A tryptophan, set in a helix just beyond a short loop, was the landmark of the binding site on the target, the glutamate mutase sigma subunit from Pseudomonadota. The binder was a 69-residue helical minibinder. All structures and binding changes described here were computational predictions, not observations.

Target sequence: MMAFNKTVLLMTVPSDSHSWNLVFMEFLLNDFGYKVDNMGPNTPMDEVIERLHSHGYAMVVVSTVNGHGYIEGTQLARRIRSETKHAEALYIGGKICTENDARTIAQHSDTLMAAGFDEVFDDSVANSFDAFQRLVSAQLYPTYLEKRVAG

Starting binder sequence: PDEEEVAFLTKLYRAIMEAAADDDEEDSAAELLARLVRLLDPDDAYNDRRLRPLADRVAERVERWGAAR

The predicted pose of the binder on its target:
């Protein structure tokens, strides 16, 4: 299989200094057949905006594990949607917040999606990572049900 | 990727996330490898074949991001 010119922009939120999740995510996406432009830990939002102005990507993936992803991810999504023309998939996953309450987790996910994320893969949700793997794998094959948010 | 690959990556993801939950400080490549070996079944020779290249990539990336240019 070939993912011709399928490049993912991979990042985290500015307050997150973790590197392992980014290296693992790049490894996983490479294994699926994607090229990865990995922006590294403590990703500045201004640099993300600049990168999206100058390059096209098949998707944008935010991987964060420090629990600040709800707040900073919401800010990032709003900026991407208001300041760039990126129309492709925008995803966030990992340990997005420190809450264990299912209602709060669902509310945070709804807010993140309203801010501009197409899917939210919270580690506190059962089978979330499995769902992410299925989704990115499906984008290398035509989906049989093309239900995407369209204007 | 096939089902076996997805299962391996899922197991590896969980091991990495469990190791990360112990503290907020980044581990060296050797420390990461040691933690992954403890969390995965040591009798699984498949894990050894897949863990070494990952540990090597972590070390390379951390050095690159920490080094000046």
């Amino acid at each position: 299989m070939m993912a011709f010119n399928k490049t993912v922009l991979l990042m985290t939120v500015p307050s997150d200094s973790h590197s392992w999740n980014l290296v693992f995510m790049e490894f996983l996406l490479n294994d699926f057949g994607y090229k990865v432009d990995n922006m590294g830990p403590n990703t500045p939002m201004d640099e993300v905006i600049e990168r999206l102005h100058s390059h096209g990507y098949a998707m944008v993936v935010v991987s964060t594990v420090n629990g600040h992803g709800y707040i900073e991810g919401t800010q990032l999504a709003r900026r991407i949607r208001s300041e760039t023309k990126h129309a492709e998939a925008l995803y966030i996953g990992g340990k997005i917040c420190t809450e264990n309450d299912a209602r709060t987790i669902a509310q945070h996910s709804d807010t993140l999606m309203a801010a501009g994320f197409d899917e939210v893969f919270d580690d506190s949700v059962a089978n979330s990572f499995d769902a992410f793997q299925r989704l990115v794998s499906a984008q290398l094959y035509p989906t049989y049900l093309e239900k995407r948010v369209a204007g | 990727p096939d089902e076996e690959e997805v299962a391996f990556l899922t197991k590896l993801y969980r091991a990495i996330m469990e190791a990360a939950a112990d503290d907020d400080e980044e581990d060296s490549a050797a420390e990461l490898l040691a933690r992954l070996v403890r969390l995965l079944d040591p009798d699984d020779a498949y894990n050894d074949r897949r863990l070494r290249p990952l540990a090597d990539r972590v070390a390379e990336r951390v050095e690159r991001w920490g080094a000046a240019r």

In the starting model, the binder's first and third helices lay against the target helix bearing that tryptophan, W20, along with V23, F24 and F27. The binder's first helix also reached target D123, F129 and Q133, and an acidic binder loop approached W20 itself. Each mutant was made from the running best and compared with it. All mutations were in the binder.

## Mutant 1: L9E and L12I

For L9E with L12I, the predicted binding verdict was unfavorable, and both were discarded. In the binder's first helix, L9 had rested against target F27 and L28, and L12 against target F24. The mutant could not be placed reliably on the target, so its contacts were unknown. Glutamate plausibly suited that hydrophobic patch poorly, especially with target D31 nearby, but branched isoleucine may also have contributed.

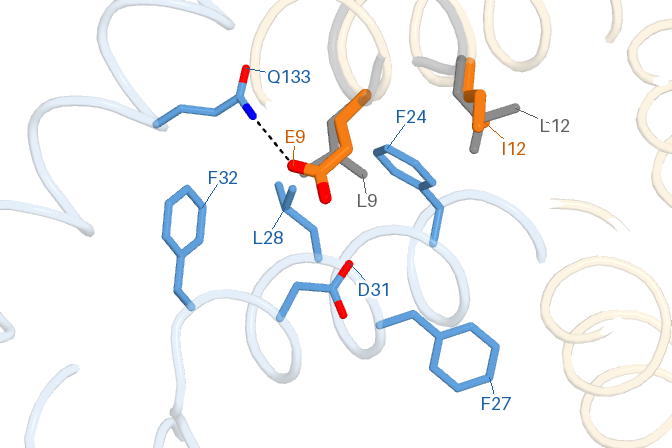
L9E and L12I near target F24, F27, L28 and D31, with old side chains in gray, new ones in orange and target residues in blue. These views use one predicted model apiece and draw its polar contacts as dashes; the text follows the consensus of the predictions, so the two can differ.

## Mutant 2: P1H and R57E

The P1H and R57E mutations seemed to hurt predicted binding and were not kept. Binder P1 had touched target F32, while R57, in the third helix, had lain against target F27 and hydrogen-bonded to N30. No dependable bound arrangement emerged. Reversing the charge near target E26 could have introduced repulsion, although this could not be separated from the loss of proline.

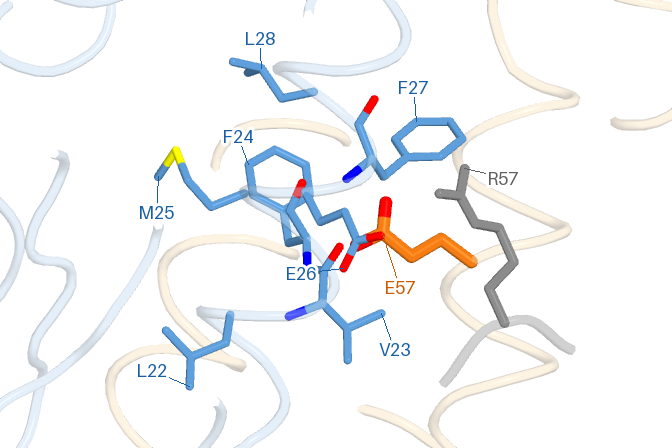
R57E near target V23, E26 and F27, with the mutant superimposed on the earlier design's pose.

## Mutant 3: V6I and E26R

The V6I, E26R mutant was expected to bind more weakly than the running best and was set aside. Binder V6 had only grazed target D130 and Q133. Binder E26, in the acidic loop, had nestled against target H18, S19 and W20, hydrogen-bonding to the S19 backbone and to W20. The mutant's position on the target was uncertain. Arginine cannot accept hydrogen bonds as a carboxylate does, which made it the likelier cause, though it was not tested alone.

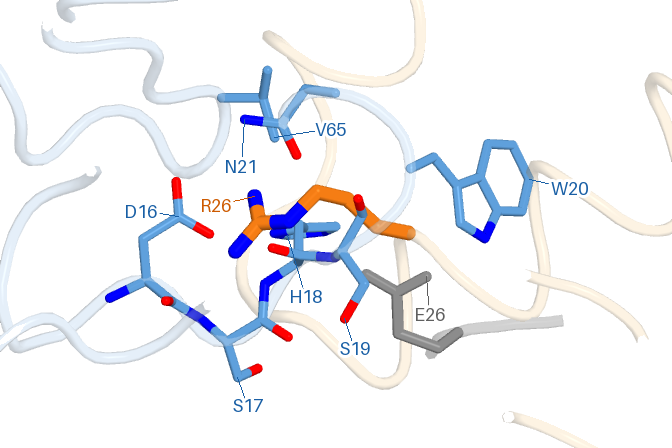
E26R near target H18, S19 and W20, with the mutant overlaid on the earlier design's pose.

## Mutant 4: L12S

With L12S, the modelled association was weaker than in the running best, so leucine stayed. Binder L12 had covered target F24, and this single substitution was enough to leave the complex without a reliable geometry. Small, polar serine presumably could not replace the hydrophobic surface that leucine offered the ring.

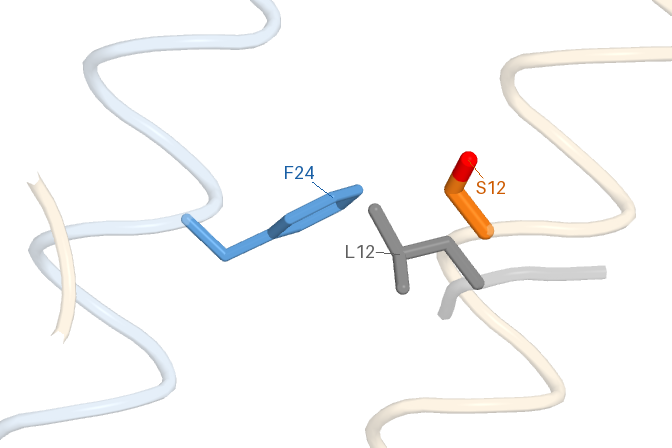
L12S beside target F24.

## Mutant 5: L12F and Y13T

The computed verdict on L12F with Y13T was unfavorable, and neither was retained. Both binder positions had contacted target F24, and Y13 had also reached F129 and hydrogen-bonded to D123. The model did not settle on a trustworthy complex. Threonine was probably too short to span these partners, and phenylalanine may have been an awkward fit at position 12.

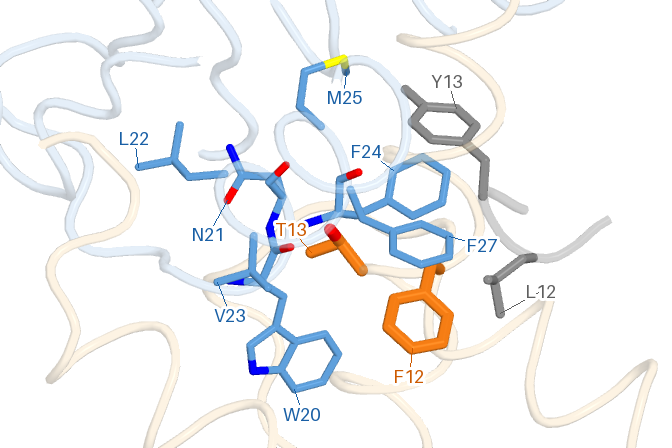
Y13T and L12F near target W20, F24 and F27, with the mutant superimposed on the earlier design's pose.

## Mutant 6: Y13K and E26H

Together, Y13K and E26H appeared to harm predicted binding and were dropped. They replaced the binder tyrosine between target F24, D123 and F129 and the binder glutamate beside target S19 and W20. How the mutant would dock remained unresolved. Lysine might in principle pair with D123, but it lacks a ring for the phenylalanines, while histidine lacks glutamate's reach and negative charge. Either loss could have mattered.

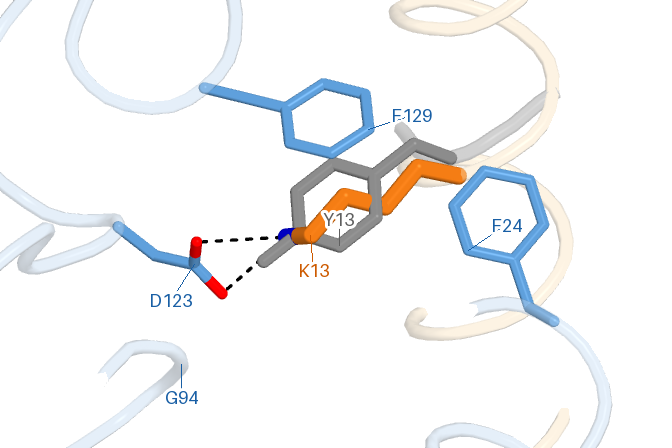
Y13K among target F24, D123 and F129.

## Mutant 7: L9Y and E18D

The L9Y, E18D mutant was expected to bind more tightly and became the running best. Binder Y9 preserved the leucine's contacts with target F27 and L28 and added a hydrogen bond to D31. Nearby, binder V6 and T10 sat more closely against target D130. Tyrosine seemed suited to this border between hydrophobic and acidic surface, offering a ring to one and a hydroxyl to the other. Binder position 18 had no lasting target contact with either side chain, so L9Y was the more plausible source of the gain, though it was not isolated.

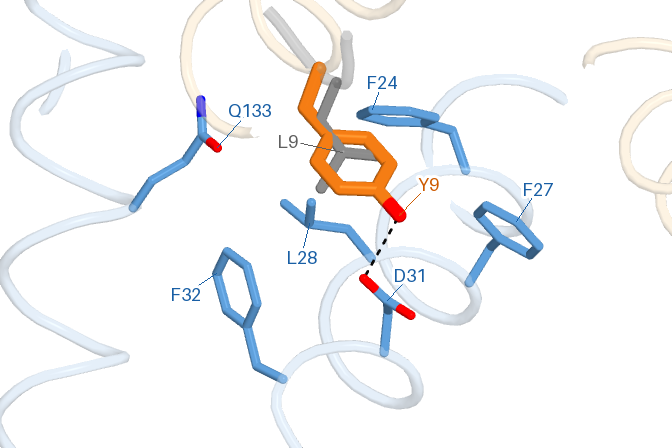
L9Y near target F27, L28 and D31.

## Mutant 8: V6F and R57L

With V6F and R57L, the computed association was stronger than in the running best, and both were carried forward. Binder V6 had touched target D130 and Q133. F6 kept the backbone hydrogen bond to Q133 and lay along Q133, R134 and S137, although binder T10 lost its hold on D130. Binder R57 had by then contacted only target F27, whereas L57 also met V23 and E26. Elsewhere, binder Y9 reached target F32 and binder E25 engaged W20. Both mutations appeared to broaden nonpolar contact, and the credit could not be divided.

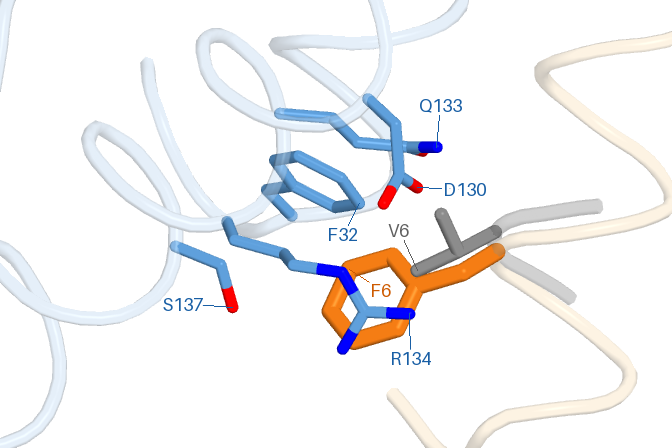
V6F near target D130, Q133, R134 and S137.

## Mutant 9: W65F

For W65F, the predicted verdict was unfavorable, and tryptophan was retained. Near the end of the binder's third helix, W65 had spanned target S19, V23, N38, G40 and P41. Phenylalanine kept S19, G40 and P41 but lost V23 and N38, and several binder contacts with target W20 also disappeared. The smaller ring apparently covered too little of this surface.

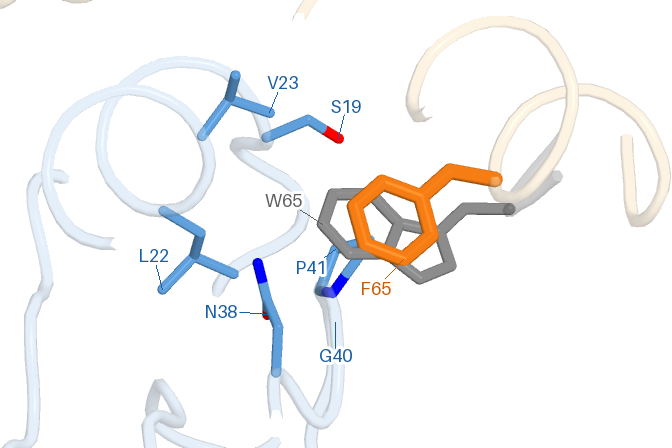
W65F near target S19, V23, N38, G40 and P41.

## Mutant 10: L54A

The L54A mutation seemed to hurt predicted binding severely and was rejected. Binder L54, in the third helix, had bridged target V23 and F27, while alanine reached only F27. Binder E25 also lost its hydrogen bonds to the target backbone at S19 and W20. Shortening the side chain probably left a hydrophobic gap, with effects that spread along the interface.

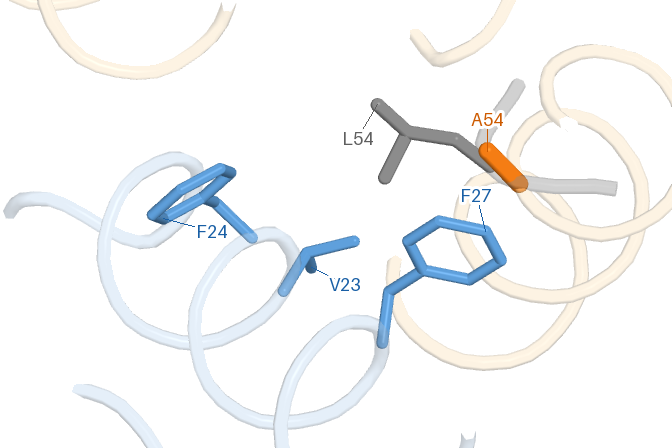
L54A beside target V23, F24 and F27.

## Mutant 11: L12M and Y13F

The L12M, Y13F mutant was expected to bind more weakly, leaving the running best unchanged. Binder M12 kept target F24 and added F27. Binder F13 kept target F24 and F129 but, lacking a hydroxyl, gave up the hydrogen bond to D123. Binder R14 formed a salt bridge with D123 instead, while binder E25 lost contacts with target H18 and S19. The result suggested a role for the tyrosine hydroxyl, although a cost from methionine could not be excluded.

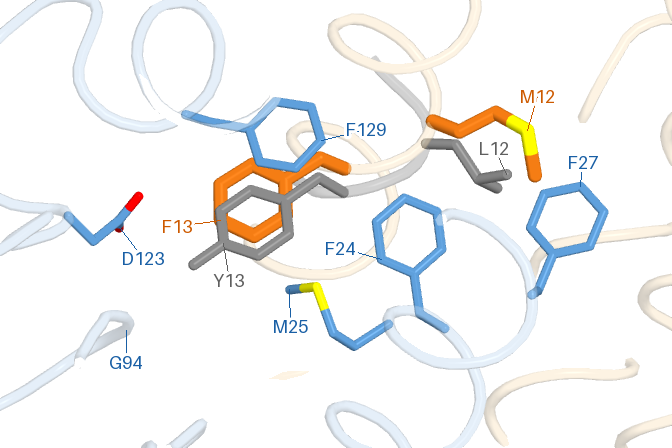
Y13F and L12M near target F24, F27, D123 and F129.

## Mutant 12: E25S and L57E

With E25S and L57E, the modelled association was far weaker than in the running best, and both were discarded. In the running best, binder E25 had occupied the spot by target H18, S19 and W20 first held by binder E26, hydrogen-bonding to the target backbone. Serine made no persistent contact. Binder E57 kept target V23 but lost the leucine's contacts with target E26 and F27. The pair thus removed a polar attachment and put an acid near target E26, and both may have been costly.

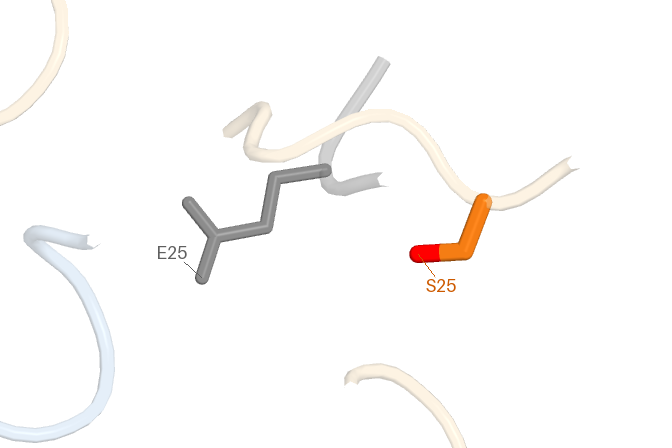
E25S, with the old binder superimposed on the new pose and no target residue near enough to be drawn.

## Mutant 13: R61H

The computed verdict on R61H was favorable, and this mutant became the running best. Binder R61, in the third helix, had touched target V23 and formed a salt bridge with target E26. Histidine gave up that bridge but hydrogen-bonded to S19 and fitted against S19, W20, L22 and V23. Binder F8 gained target F27, and Y9 and T10 gained F129, while binder E25 lost contacts with H18 and S19. A compact polar ring apparently served this position better than a long, flexible charged side chain.

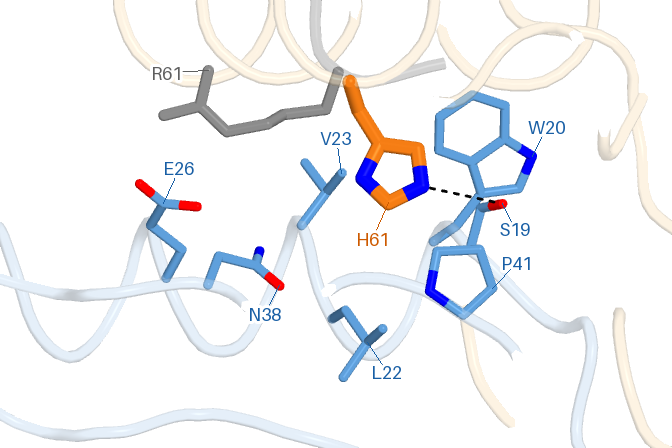
R61H near target S19, W20, L22, V23 and E26.

## Mutant 14: Y13H and S28K

The Y13H and S28K mutations appeared to damage predicted binding greatly and were not adopted. Binder H13 still met target F24 and F129 but lost the hydrogen bond to D123, presumably for lack of reach. Binder S28, in the loop, had brushed target W20, whereas lysine formed no stable contact. Binder E26, which was engaging target H18 and the S19 backbone in the running best, lost those contacts. The missing D123 bond echoed Y13F, but again a second mutation was present.

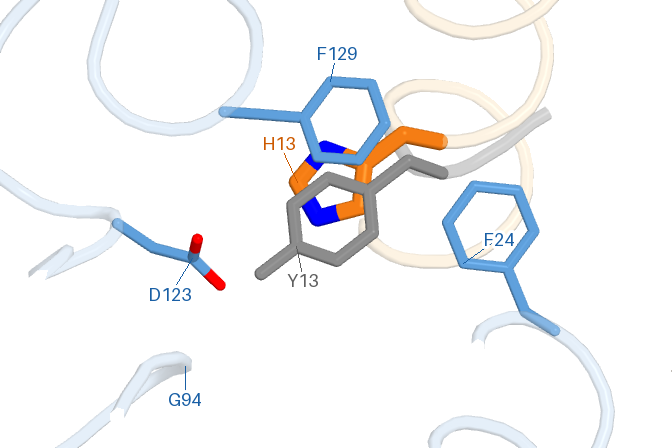
Y13H among target F24, D123 and F129.

## Mutant 15: E5T and A20L

The E5T, A20L mutant was expected to bind less tightly and was set aside. Binder E5 had no consistent partner, and threonine only skimmed target D31, F32 and Q133. Binder A20, late in the first helix, had lightly touched target H18 and V65, while leucine pressed against H18, W20, N21 and V65. Meanwhile, binder E26 lost its contacts with H18 and S19. The added bulk may have displaced the acidic loop, offsetting the new contacts.

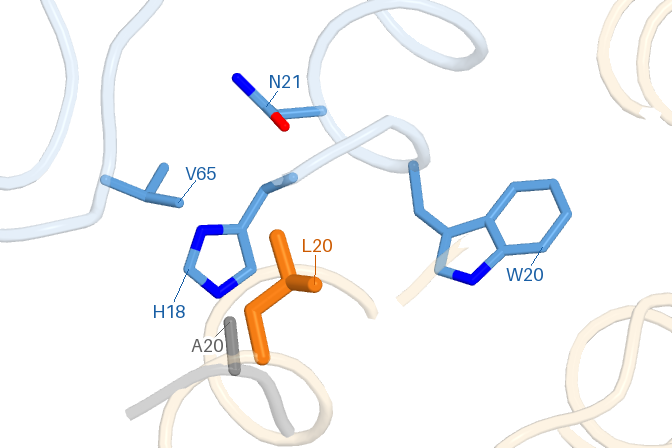
A20L near target H18, W20, N21 and V65.

## Mutant 16: W65Y

With W65Y, the predicted association was much weaker than in the running best, so tryptophan stayed. Binder W65 had by then lain across target N38, M39, G40 and P41. Tyrosine retained only G40 and P41, with no hydrogen bond to compensate, and binder H61 lost target L22. As with phenylalanine, a single ring seemed too small to replace the indole.

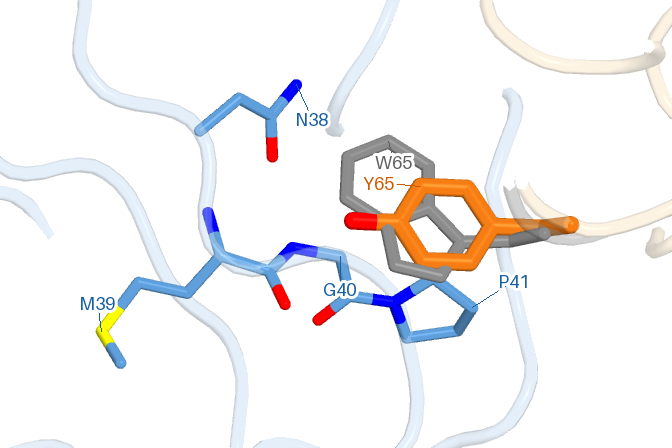
W65Y near target N38, M39, G40 and P41.

## Mutant 17: L36I and V62Y

For L36I with V62Y, the computed verdict was strongly unfavorable, and neither was kept. Binder position 36, in the second helix, had no sustained target contact before or after. Binder V62, in the third, had marginally touched target W20, and tyrosine did not engage the target. Binder E26 again lost target H18 and S19. Direct contacts did not explain so large an effect, though altered packing within the binder might have.

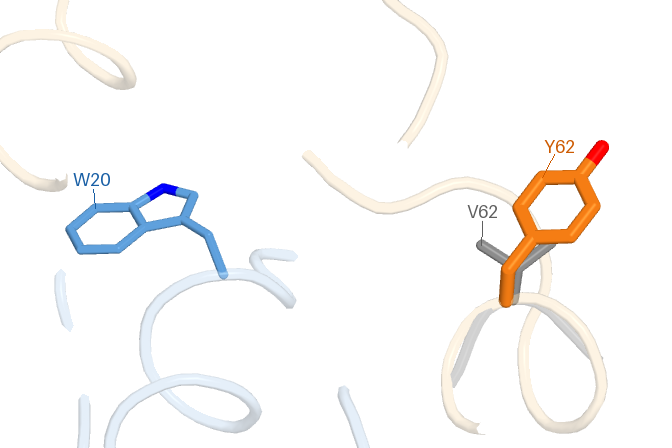
V62Y near target W20.

## Overall best design

The best design was mutant 13, which carried V6F, L9Y, E18D, R57L and R61H. It was predicted to bind far better than the starting design, with a confidently modelled interface.

Final binder sequence: PDEEEFAFYTKLYRAIMDAAADDDEEDSAAELLARLVRLLDPDDAYNDRRLRPLADLVAEHVERWGAAR

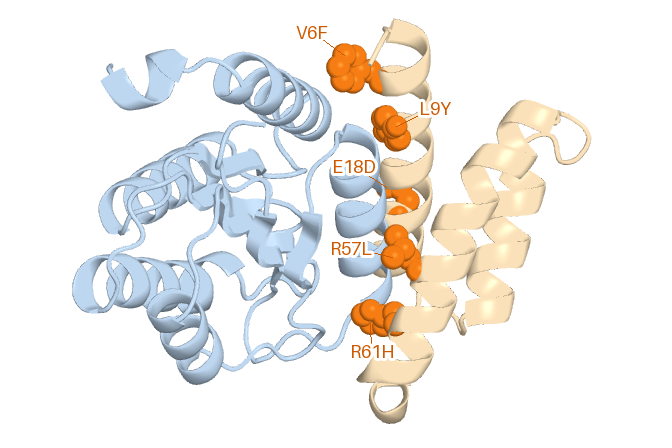
The final complex, with the target in pale blue, the binder in pale orange and side chains that differ from the start as orange spheres.

## What the target favored

The predictions favored hydrophobic coverage of target W20, V23, F24 and F27, supplied by binder L12, I16, L54, L57 and their neighbors. Around this core, they favored rings that also made polar contacts: binder Y9 with target D31, Y13 with D123, and H61 with S19. Binder position 65 called for the broad indole of tryptophan over target N38 to P41, and the best design placed phenylalanine at position 6 along target Q133, R134 and S137. A glutamate at binder position 25 or 26, depending on the model, held the target backbone at S19 and W20.

Single mutations argued against serine at binder position 12, alanine at 54 and smaller rings at 65. Paired mutations argued less conclusively against acids at 9 or 57, replacing Y13 or the loop glutamates, and adding bulk at 20 or 62. New contacts were not always a predicted gain, particularly when the acidic loop lost its hold beside target W20.